The target is the bacterial endoribonuclease MazF.

Target sequence: MYLPKRKDFIWLSFDPQAGHEQMGKRPALVISHDGFNQKMGFAYVCPVSNTQRQNPFYVAIPEGEAVTGVIMVDQLRSLDFRARKAQFICECPDLLFQDVLRRIKPILF

Starting minibinder sequence: SEPHEELIEAQRRAYRVARRKGDKPAMRAFGQIPDYGGDYREFEKAARKFREEARKIEEEGGDPEVVRELRKLADAIERVAEEKRRKAQ

The two are predicted to dock like this:
């Protein structure tokens, strides 16, 4: 139904106990291209967390955005977005997304 | 396209307008959509909330572009509710 696009912030369900939406839902940022997501049925995402822990690969989301917390770039992962009931929240601002890509670079290149 | 696809596109447009206007409460509100798998009554309730918010902003002399996007979003939510209601019968 919903097809994640690059730079979308999305809700994902990680809790095996269905019906605990508030406890089981986590935000994530879609990194992979729209065409890859559509063709493969998988997307590469960076999870968002409210952790206060310091990490050079965490990118803070600016205040006022619909999503709060830090983007954990070092926890980039692929996942089945239909199995995880992906739901659109909002679009990541371009400048924030560029900062995320800058943090991905030393991990993968 | 299907009503859910139209809803997502309405959310994207509404969010872009709110961001351009610097309207952070609107940016947060446009992300408050019921679970896609949720019941049609959740969507009917959400549509009413967005229409009420649009009315309040309009009465306060708020930005007409934000008001228009709130109403378009409510319409898209209602179309999702109608589809879900038909499938439940």
């Amino acid at each position: 139904m919903y097809l994640p696009k690059r730079k979308d912030f999305i809700w994902l369900s990680f809790d095996p106990q269905a019906g605990h939406e508030q406890m089981g839902k986590r935000p994530a940022l879609v990194i992979s291209h729209d065409g890859f997501n559509q063709k493969m049925g998988f997307a590469y995402v960076c999870p968002v967390s409210n952790t206060q822990r310091q990490n050079p690969f965490y990118v803070a989301i600016p205040e006022g955005e619909a999503v709060t917390g830090v983007i954990m770039v070092d926890q980039l992962r692929s996942l089945d977005f239909r199995a995880r009931k992906a739901q659109f929240i909002c679009e990541c601002p371009d400048l924030l997304f560029q900062d995320v890509l800058r943090r991905i670079k030393p991990i993968l290149f | 396209s299907e009503p859910h696809e139209e809803l997502i596109e309405a959310q994207r447009r509404a969010y872009r307008v709110a961001r351009r206007k610097g309207d952070k409460p609107a940016m947060r509100a446009f992300g408050q959509i019921p679970d896609y798998g949720g019941d049609y009554r959740e969507f009917e309730k959400a549509a009413r909330k967005f229409r009420e918010e649009a009315r309040k902003i309009e009465e306060e002399g708020g930005d007409p572009e934000v008001v228009r996007e709130l109403r378009k979003l409510a319409d898209a939510i209602e179309r999702v509710a109608e589809e879900k209601r038909r499938k439940a019968q």

Every structure and binding outcome here is a computational prediction, not a laboratory measurement.

What do E9W/R12Q do in the binder's first helix?

Result: Predicted binding is greatly reduced. Binder Glu9 starts with a salt bridge to target Lys5, while Arg12 pairs with target Asp8 and Glu91 and rests against Phe88. Neither replacement carries a charge, which may explain why this design cannot be placed reliably on MazF. The starting sequence remains the working design.

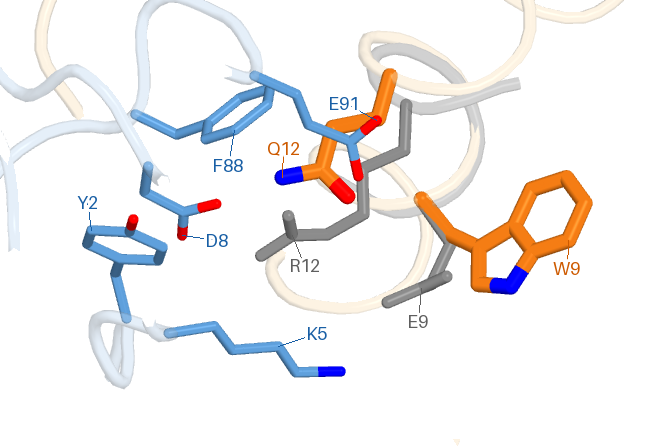
E9W/R12Q are overlaid on the earlier pose, with old side chains gray, new ones orange, and target residues, including Lys5, Asp8 and Glu91, blue. Only one of the repeated predictions is pictured each time, with dashes for its possible hydrogen bonds; the discussion ignores those that don't recur across predictions.

How does a design with Y15K/D35F fare?

Result: It ranks far worse, with no dependable binding geometry. Binder Tyr15 normally hydrogen-bonds to target Glu65 and lies against Cys90, whereas the binder's loop residue Asp35 only grazes MazF. Losing the tyrosine contacts or adding bulk to the loop could be responsible.

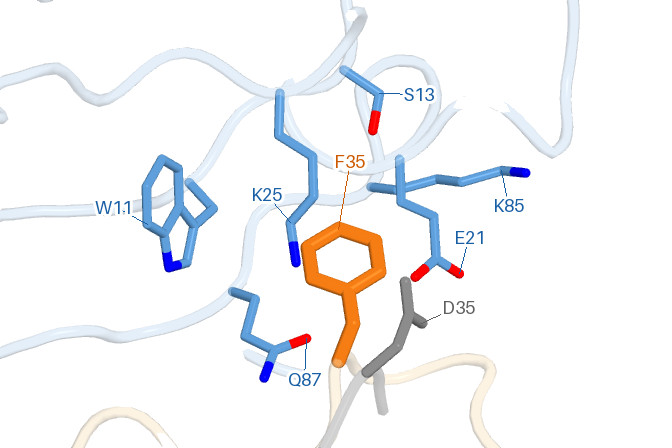
D35F is superimposed on the earlier pose near target Lys25 and Gln87.

What follows from R19P/Y36F?

Result: A large predicted loss follows, and the binder's placement becomes uncertain. Proline cannot reproduce binder Arg19's salt bridge to target Glu65 or its hydrogen bond to the Glu91 backbone, and may disrupt the helix. Phenylalanine keeps the ring of binder Tyr36 but lacks the hydroxyl that bonds to target Phe88's backbone.

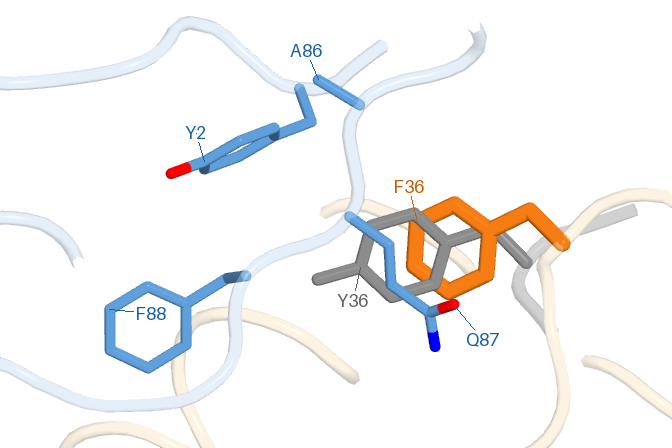
Y36F appears beside target Tyr2, Gln87 and Phe88.

What if two arginines become valines, in R12V/R19V?

Result: This is expected to hurt greatly, and no reliable complex emerges. Between them, these binder arginines reach target Asp8, Glu65 and Glu91. Valine is short, uncharged and a poor helix former, so it probably suits neither the acidic surface nor the helix.

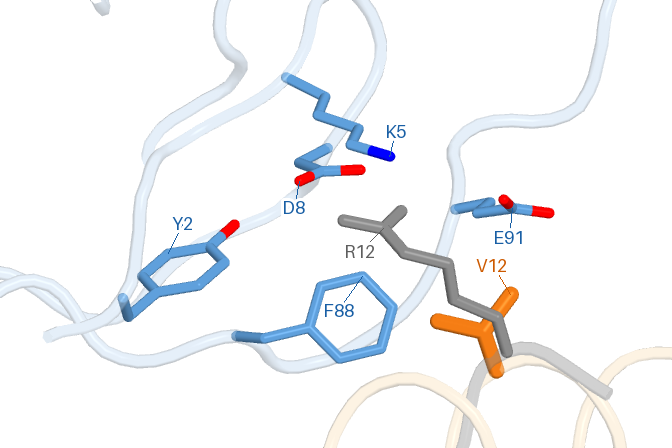
R12V is overlaid on the earlier pose beside target Asp8, Phe88 and Glu91.

What do R28K/G31A do in the second helix?

Result: They bring a large predicted gain, and this becomes the working design. Both original residues only skim MazF. Now binder Lys28 hydrogen-bonds to the backbone of target Gly64, and Ala31 sets its methyl group against target Ile89. Binder Tyr15 also gains contacts with target Ala66. Alanine may both fill a small gap and steady the helix, though neither replacement is tested alone.

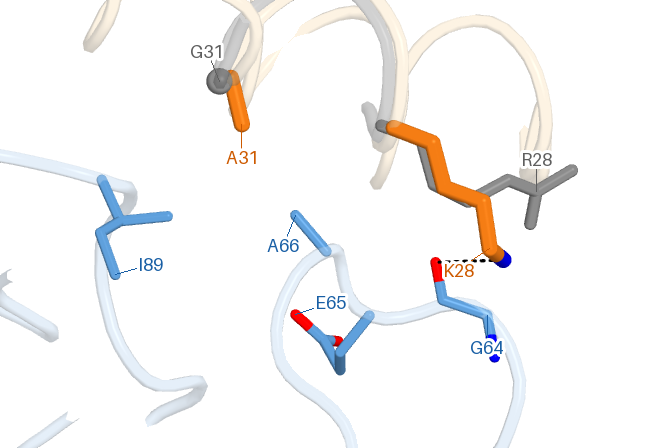
R28K/G31A are shown with target Gly64, Glu65, Ala66 and Ile89.

How does the binder respond to D35Q/Y36R in its loop?

Result: Predicted binding is sharply reduced. Binder position 35 stays peripheral, but Arg36 trades the tyrosine's contacts with target Tyr2, Gln87 and Phe88 for contact with Met1. Binder Ile33 loses its backbone bond to target Gln87, and Arg12 its bridge to target Glu91, suggesting a wider disturbance.

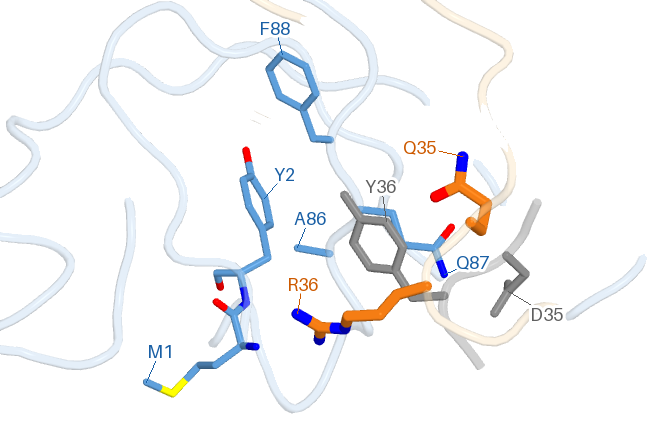
D35Q/Y36R appear with target Met1, Tyr2, Gln87 and Phe88.

Where do M27N/K28S leave the design?

Result: It ranks far worse. Binder Met27 lies against target Glu65, which Asn27 hardly reaches, and Ser28 gives up the lysine's bond to target Gly64. Binder Ala31 also leaves target Ile89, so the shorter side chains may loosen the second helix's hold.

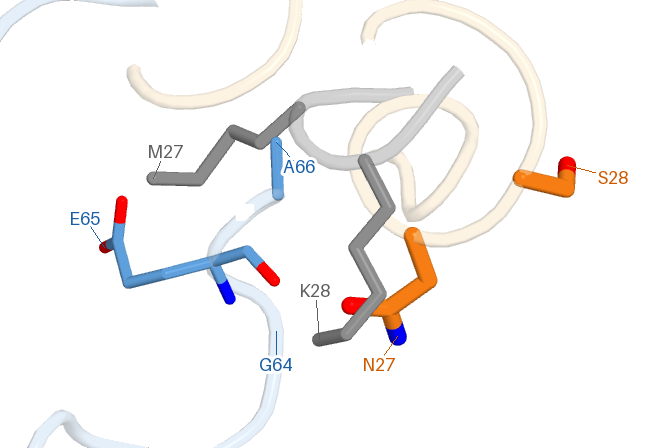
M27N/K28S are shown near target Gly64 and Glu65, with the old binder overlaid on the new pose.

What is the effect of Q11M/D35S?

Result: The pair is expected to hurt. Binder Met11 keeps the glutamine's contact with target Phe88 and adds Ile89, while Ser35 remains marginal. However, binder Ala31 loses target Ile89, and the binder's loop loses hydrogen bonds to target Gln87 and Phe88. The added contact may come at the expense of existing ones.

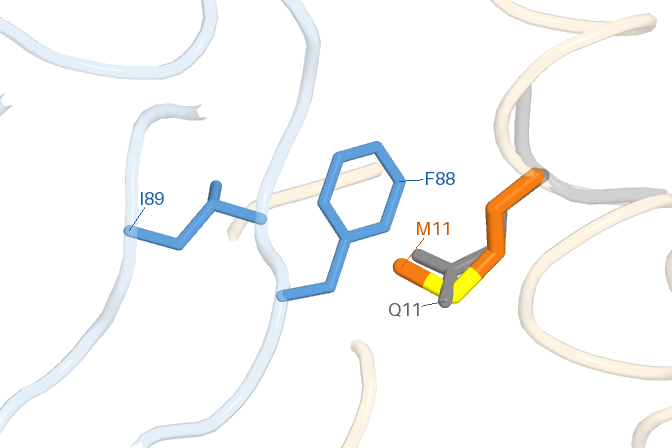
Q11M is drawn beside target Phe88 and Ile89.

What happens with Y15Q/I33V?

Result: Predicted binding is improved, and both replacements join the working design. Binder Gln15 exchanges the tyrosine's bonds to target Glu65 and Ala66 for one to the Ile89 backbone, while still touching Cys90. A strand backbone may be a steadier partner than a loop. Binder Val33 loses the backbone bond to target Gln87, and its separate effect is unknown.

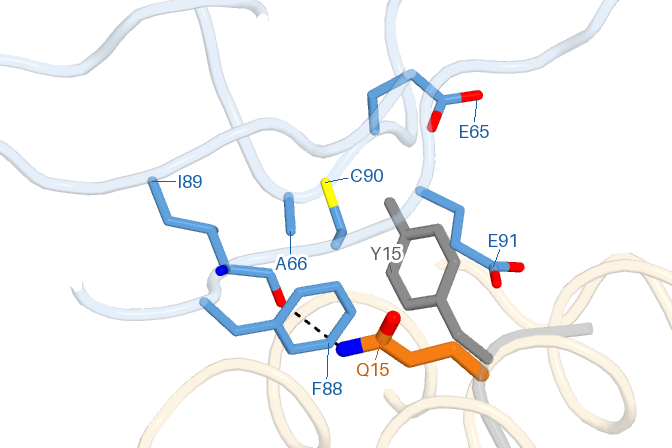
Y15Q appears among target Glu65, Ala66, Ile89 and Cys90.

How do R16K/D35N compare with the working design?

Result: Predicted binding is essentially unchanged, and neither is kept. Salt bridges disappear between binder Arg16 and target Glu91, and between binder Asp35 and target Lys25. Even binder Arg12 lets go of Glu91. These charge pairs seem to add little, perhaps because water competes for them.

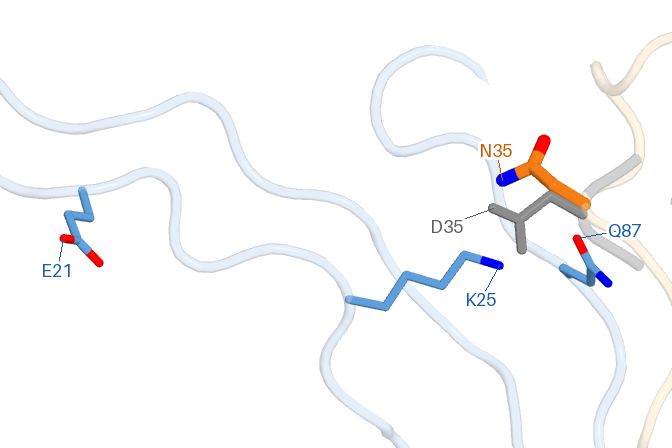
D35N is shown near target Glu21, Lys25 and Gln87.

What comes of E2D/R12V?

Result: The predicted loss is large, with no trustworthy placement of the binder. Aspartate shortens binder Glu2, which bonds to the backbone of target Met1. Valine removes binder Arg12's charge and its reach toward target Asp8, Phe88 and Glu91. Given the earlier designs lacking this arginine, it is the likelier cause.

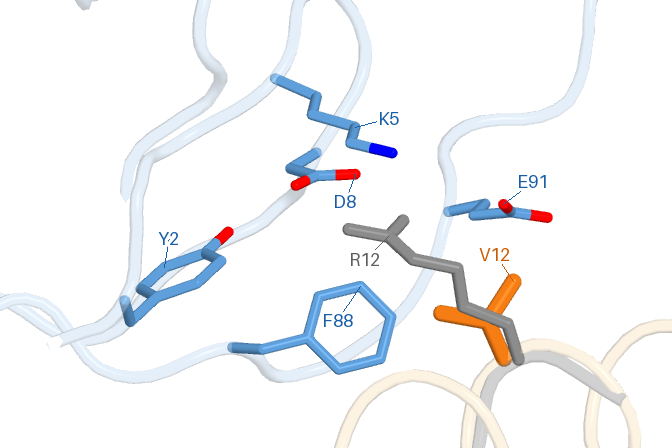
R12V is superimposed on the earlier pose near target Lys5, Asp8 and Glu91.

What about H4E/Y36R?

Result: The design ranks about the same and is not adopted. Neither histidine nor glutamate at binder position 4 steadily touches MazF. This time Arg36 preserves the tyrosine's packing and backbone bond with target Gln87, and bonds to the backbone of Ala86 instead of Phe88. The contrast with D35Q/Y36R suggests that holding Gln87 matters more than having a ring, although the designs also differ elsewhere.

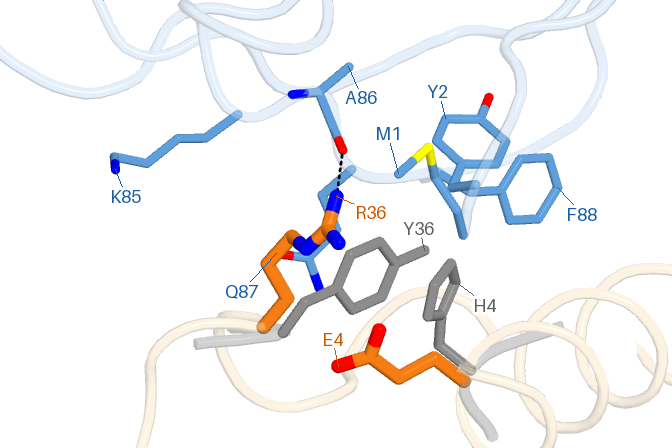
H4E/Y36R appear with target Met1, Ala86, Gln87 and Phe88.

How do E2L/V33A affect the design?

Result: They are expected to hurt substantially. Binder Leu2 loses the glutamate's bond to target Met1, and Ala33 loses the valine's faint touch on target Gln87. Binder Lys24, Ala31 and Pro34 also part from target Gly64, Ile89 and Gln87, respectively, so the second helix and loop may sit less snugly.

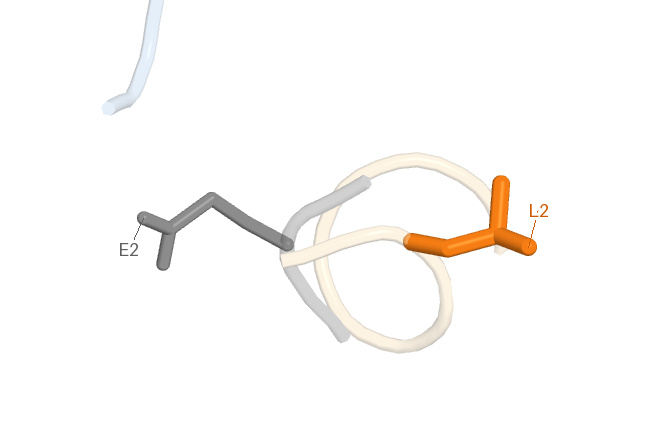
E2L is shown with the old binder overlaid on the new pose and no target residue near enough to draw.

What if two side chains each lose a carbon, in E5D/I8V?

Result: There is no appreciable predicted change, so the working design stands. Binder position 5 still only brushes target Met1, and Val8 meets target Tyr2 and Phe88 as isoleucine does. Binder Glu9 gains a bridge to target Lys5. A slightly smaller hydrophobic group appears adequate for this aromatic patch.

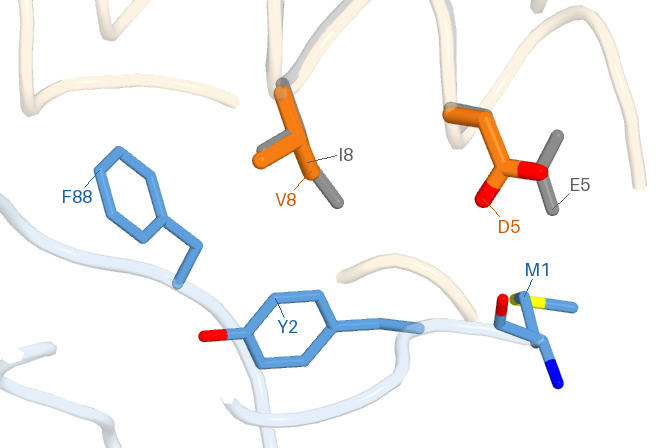
E5D/I8V are drawn with target Met1, Tyr2 and Phe88.

Where does a design with E2T/R12N rank?

Result: It ranks far worse, and its bound arrangement is unresolved. Threonine may not reach target Met1 as binder Glu2 does. Asparagine, though polar, cannot replace binder Arg12's salt bridges to target Asp8 and Glu91, suggesting that polarity alone is insufficient here.

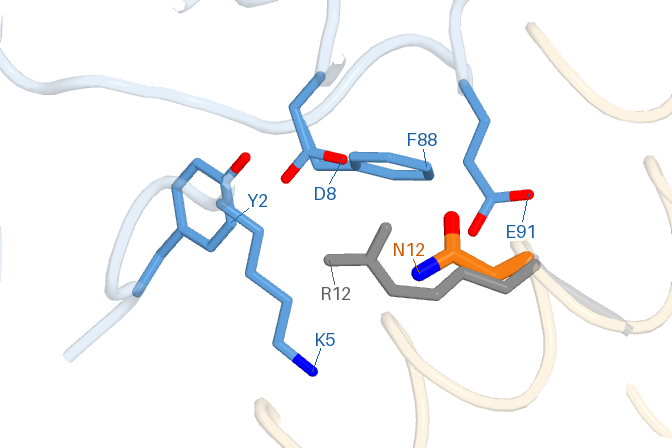
R12N is overlaid on the earlier pose with target Asp8, Phe88 and Glu91.

What do two aromatic replacements, Q11F/Q15Y, bring?

Result: Predicted binding is greatly reduced, with no convincing complex. Binder Gln11 ordinarily rests on target Phe88, and Gln15 bonds to target Ile89's backbone. Two rings one helical turn apart may crowd this strand. Earlier designs accommodate Tyr15, which casts suspicion on Phe11 or the combination.

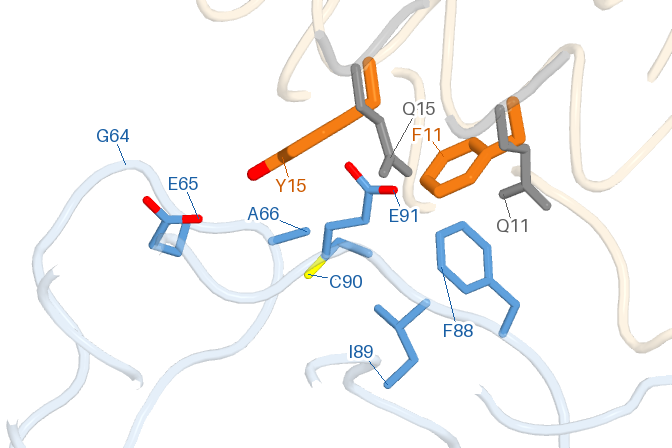
Q11F/Q15Y are superimposed on the earlier pose near target Glu65, Phe88, Ile89 and Cys90.

The best design overall carries Y15Q/R28K/G31A/I33V and ranks far better than the start in predicted binding.

Final sequence: SEPHEELIEAQRRAQRVARRKGDKPAMKAFAQVPDYGGDYREFEKAARKFREEARKIEEEGGDPEVVRELRKLADAIERVAEEKRRKAQ

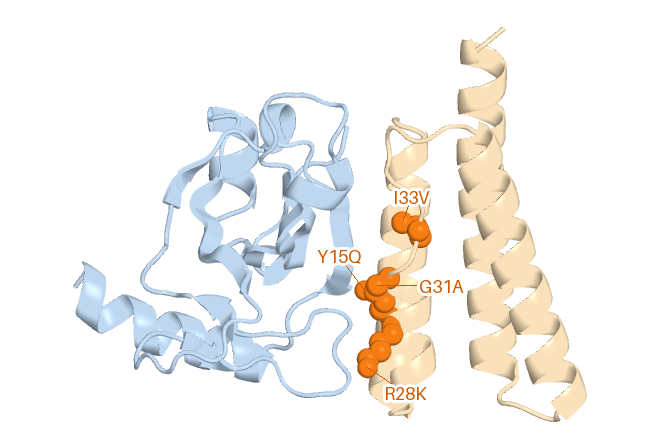
The final complex shows the target in pale blue and the binder in pale orange, with side chains that differ from the start as orange spheres.

What, then, does MazF want from a binder? The predictions favor a close fit along the target strand from Gln87 to Glu91. On the binder's first helix, that means a hydrophobic residue at 8, glutamines at 11 and 15, and long, positive side chains at 12 and 19 facing the target's acidic residues. Every design lacking Arg12 ranks far worse, though each also carries another replacement.

On the second helix, the predictions favor Lys28 together with Ala31, against target Gly64 and Ile89. In the loop, they favor backbone bonds from positions 34 and 36 to target Gln87, while the salt bridges at 16 and 35 look dispensable. They argue against proline in the first helix, paired rings at 11 and 15, shortening 27 and 28 together, and replacements that pull binder Ala31 away from target Ile89.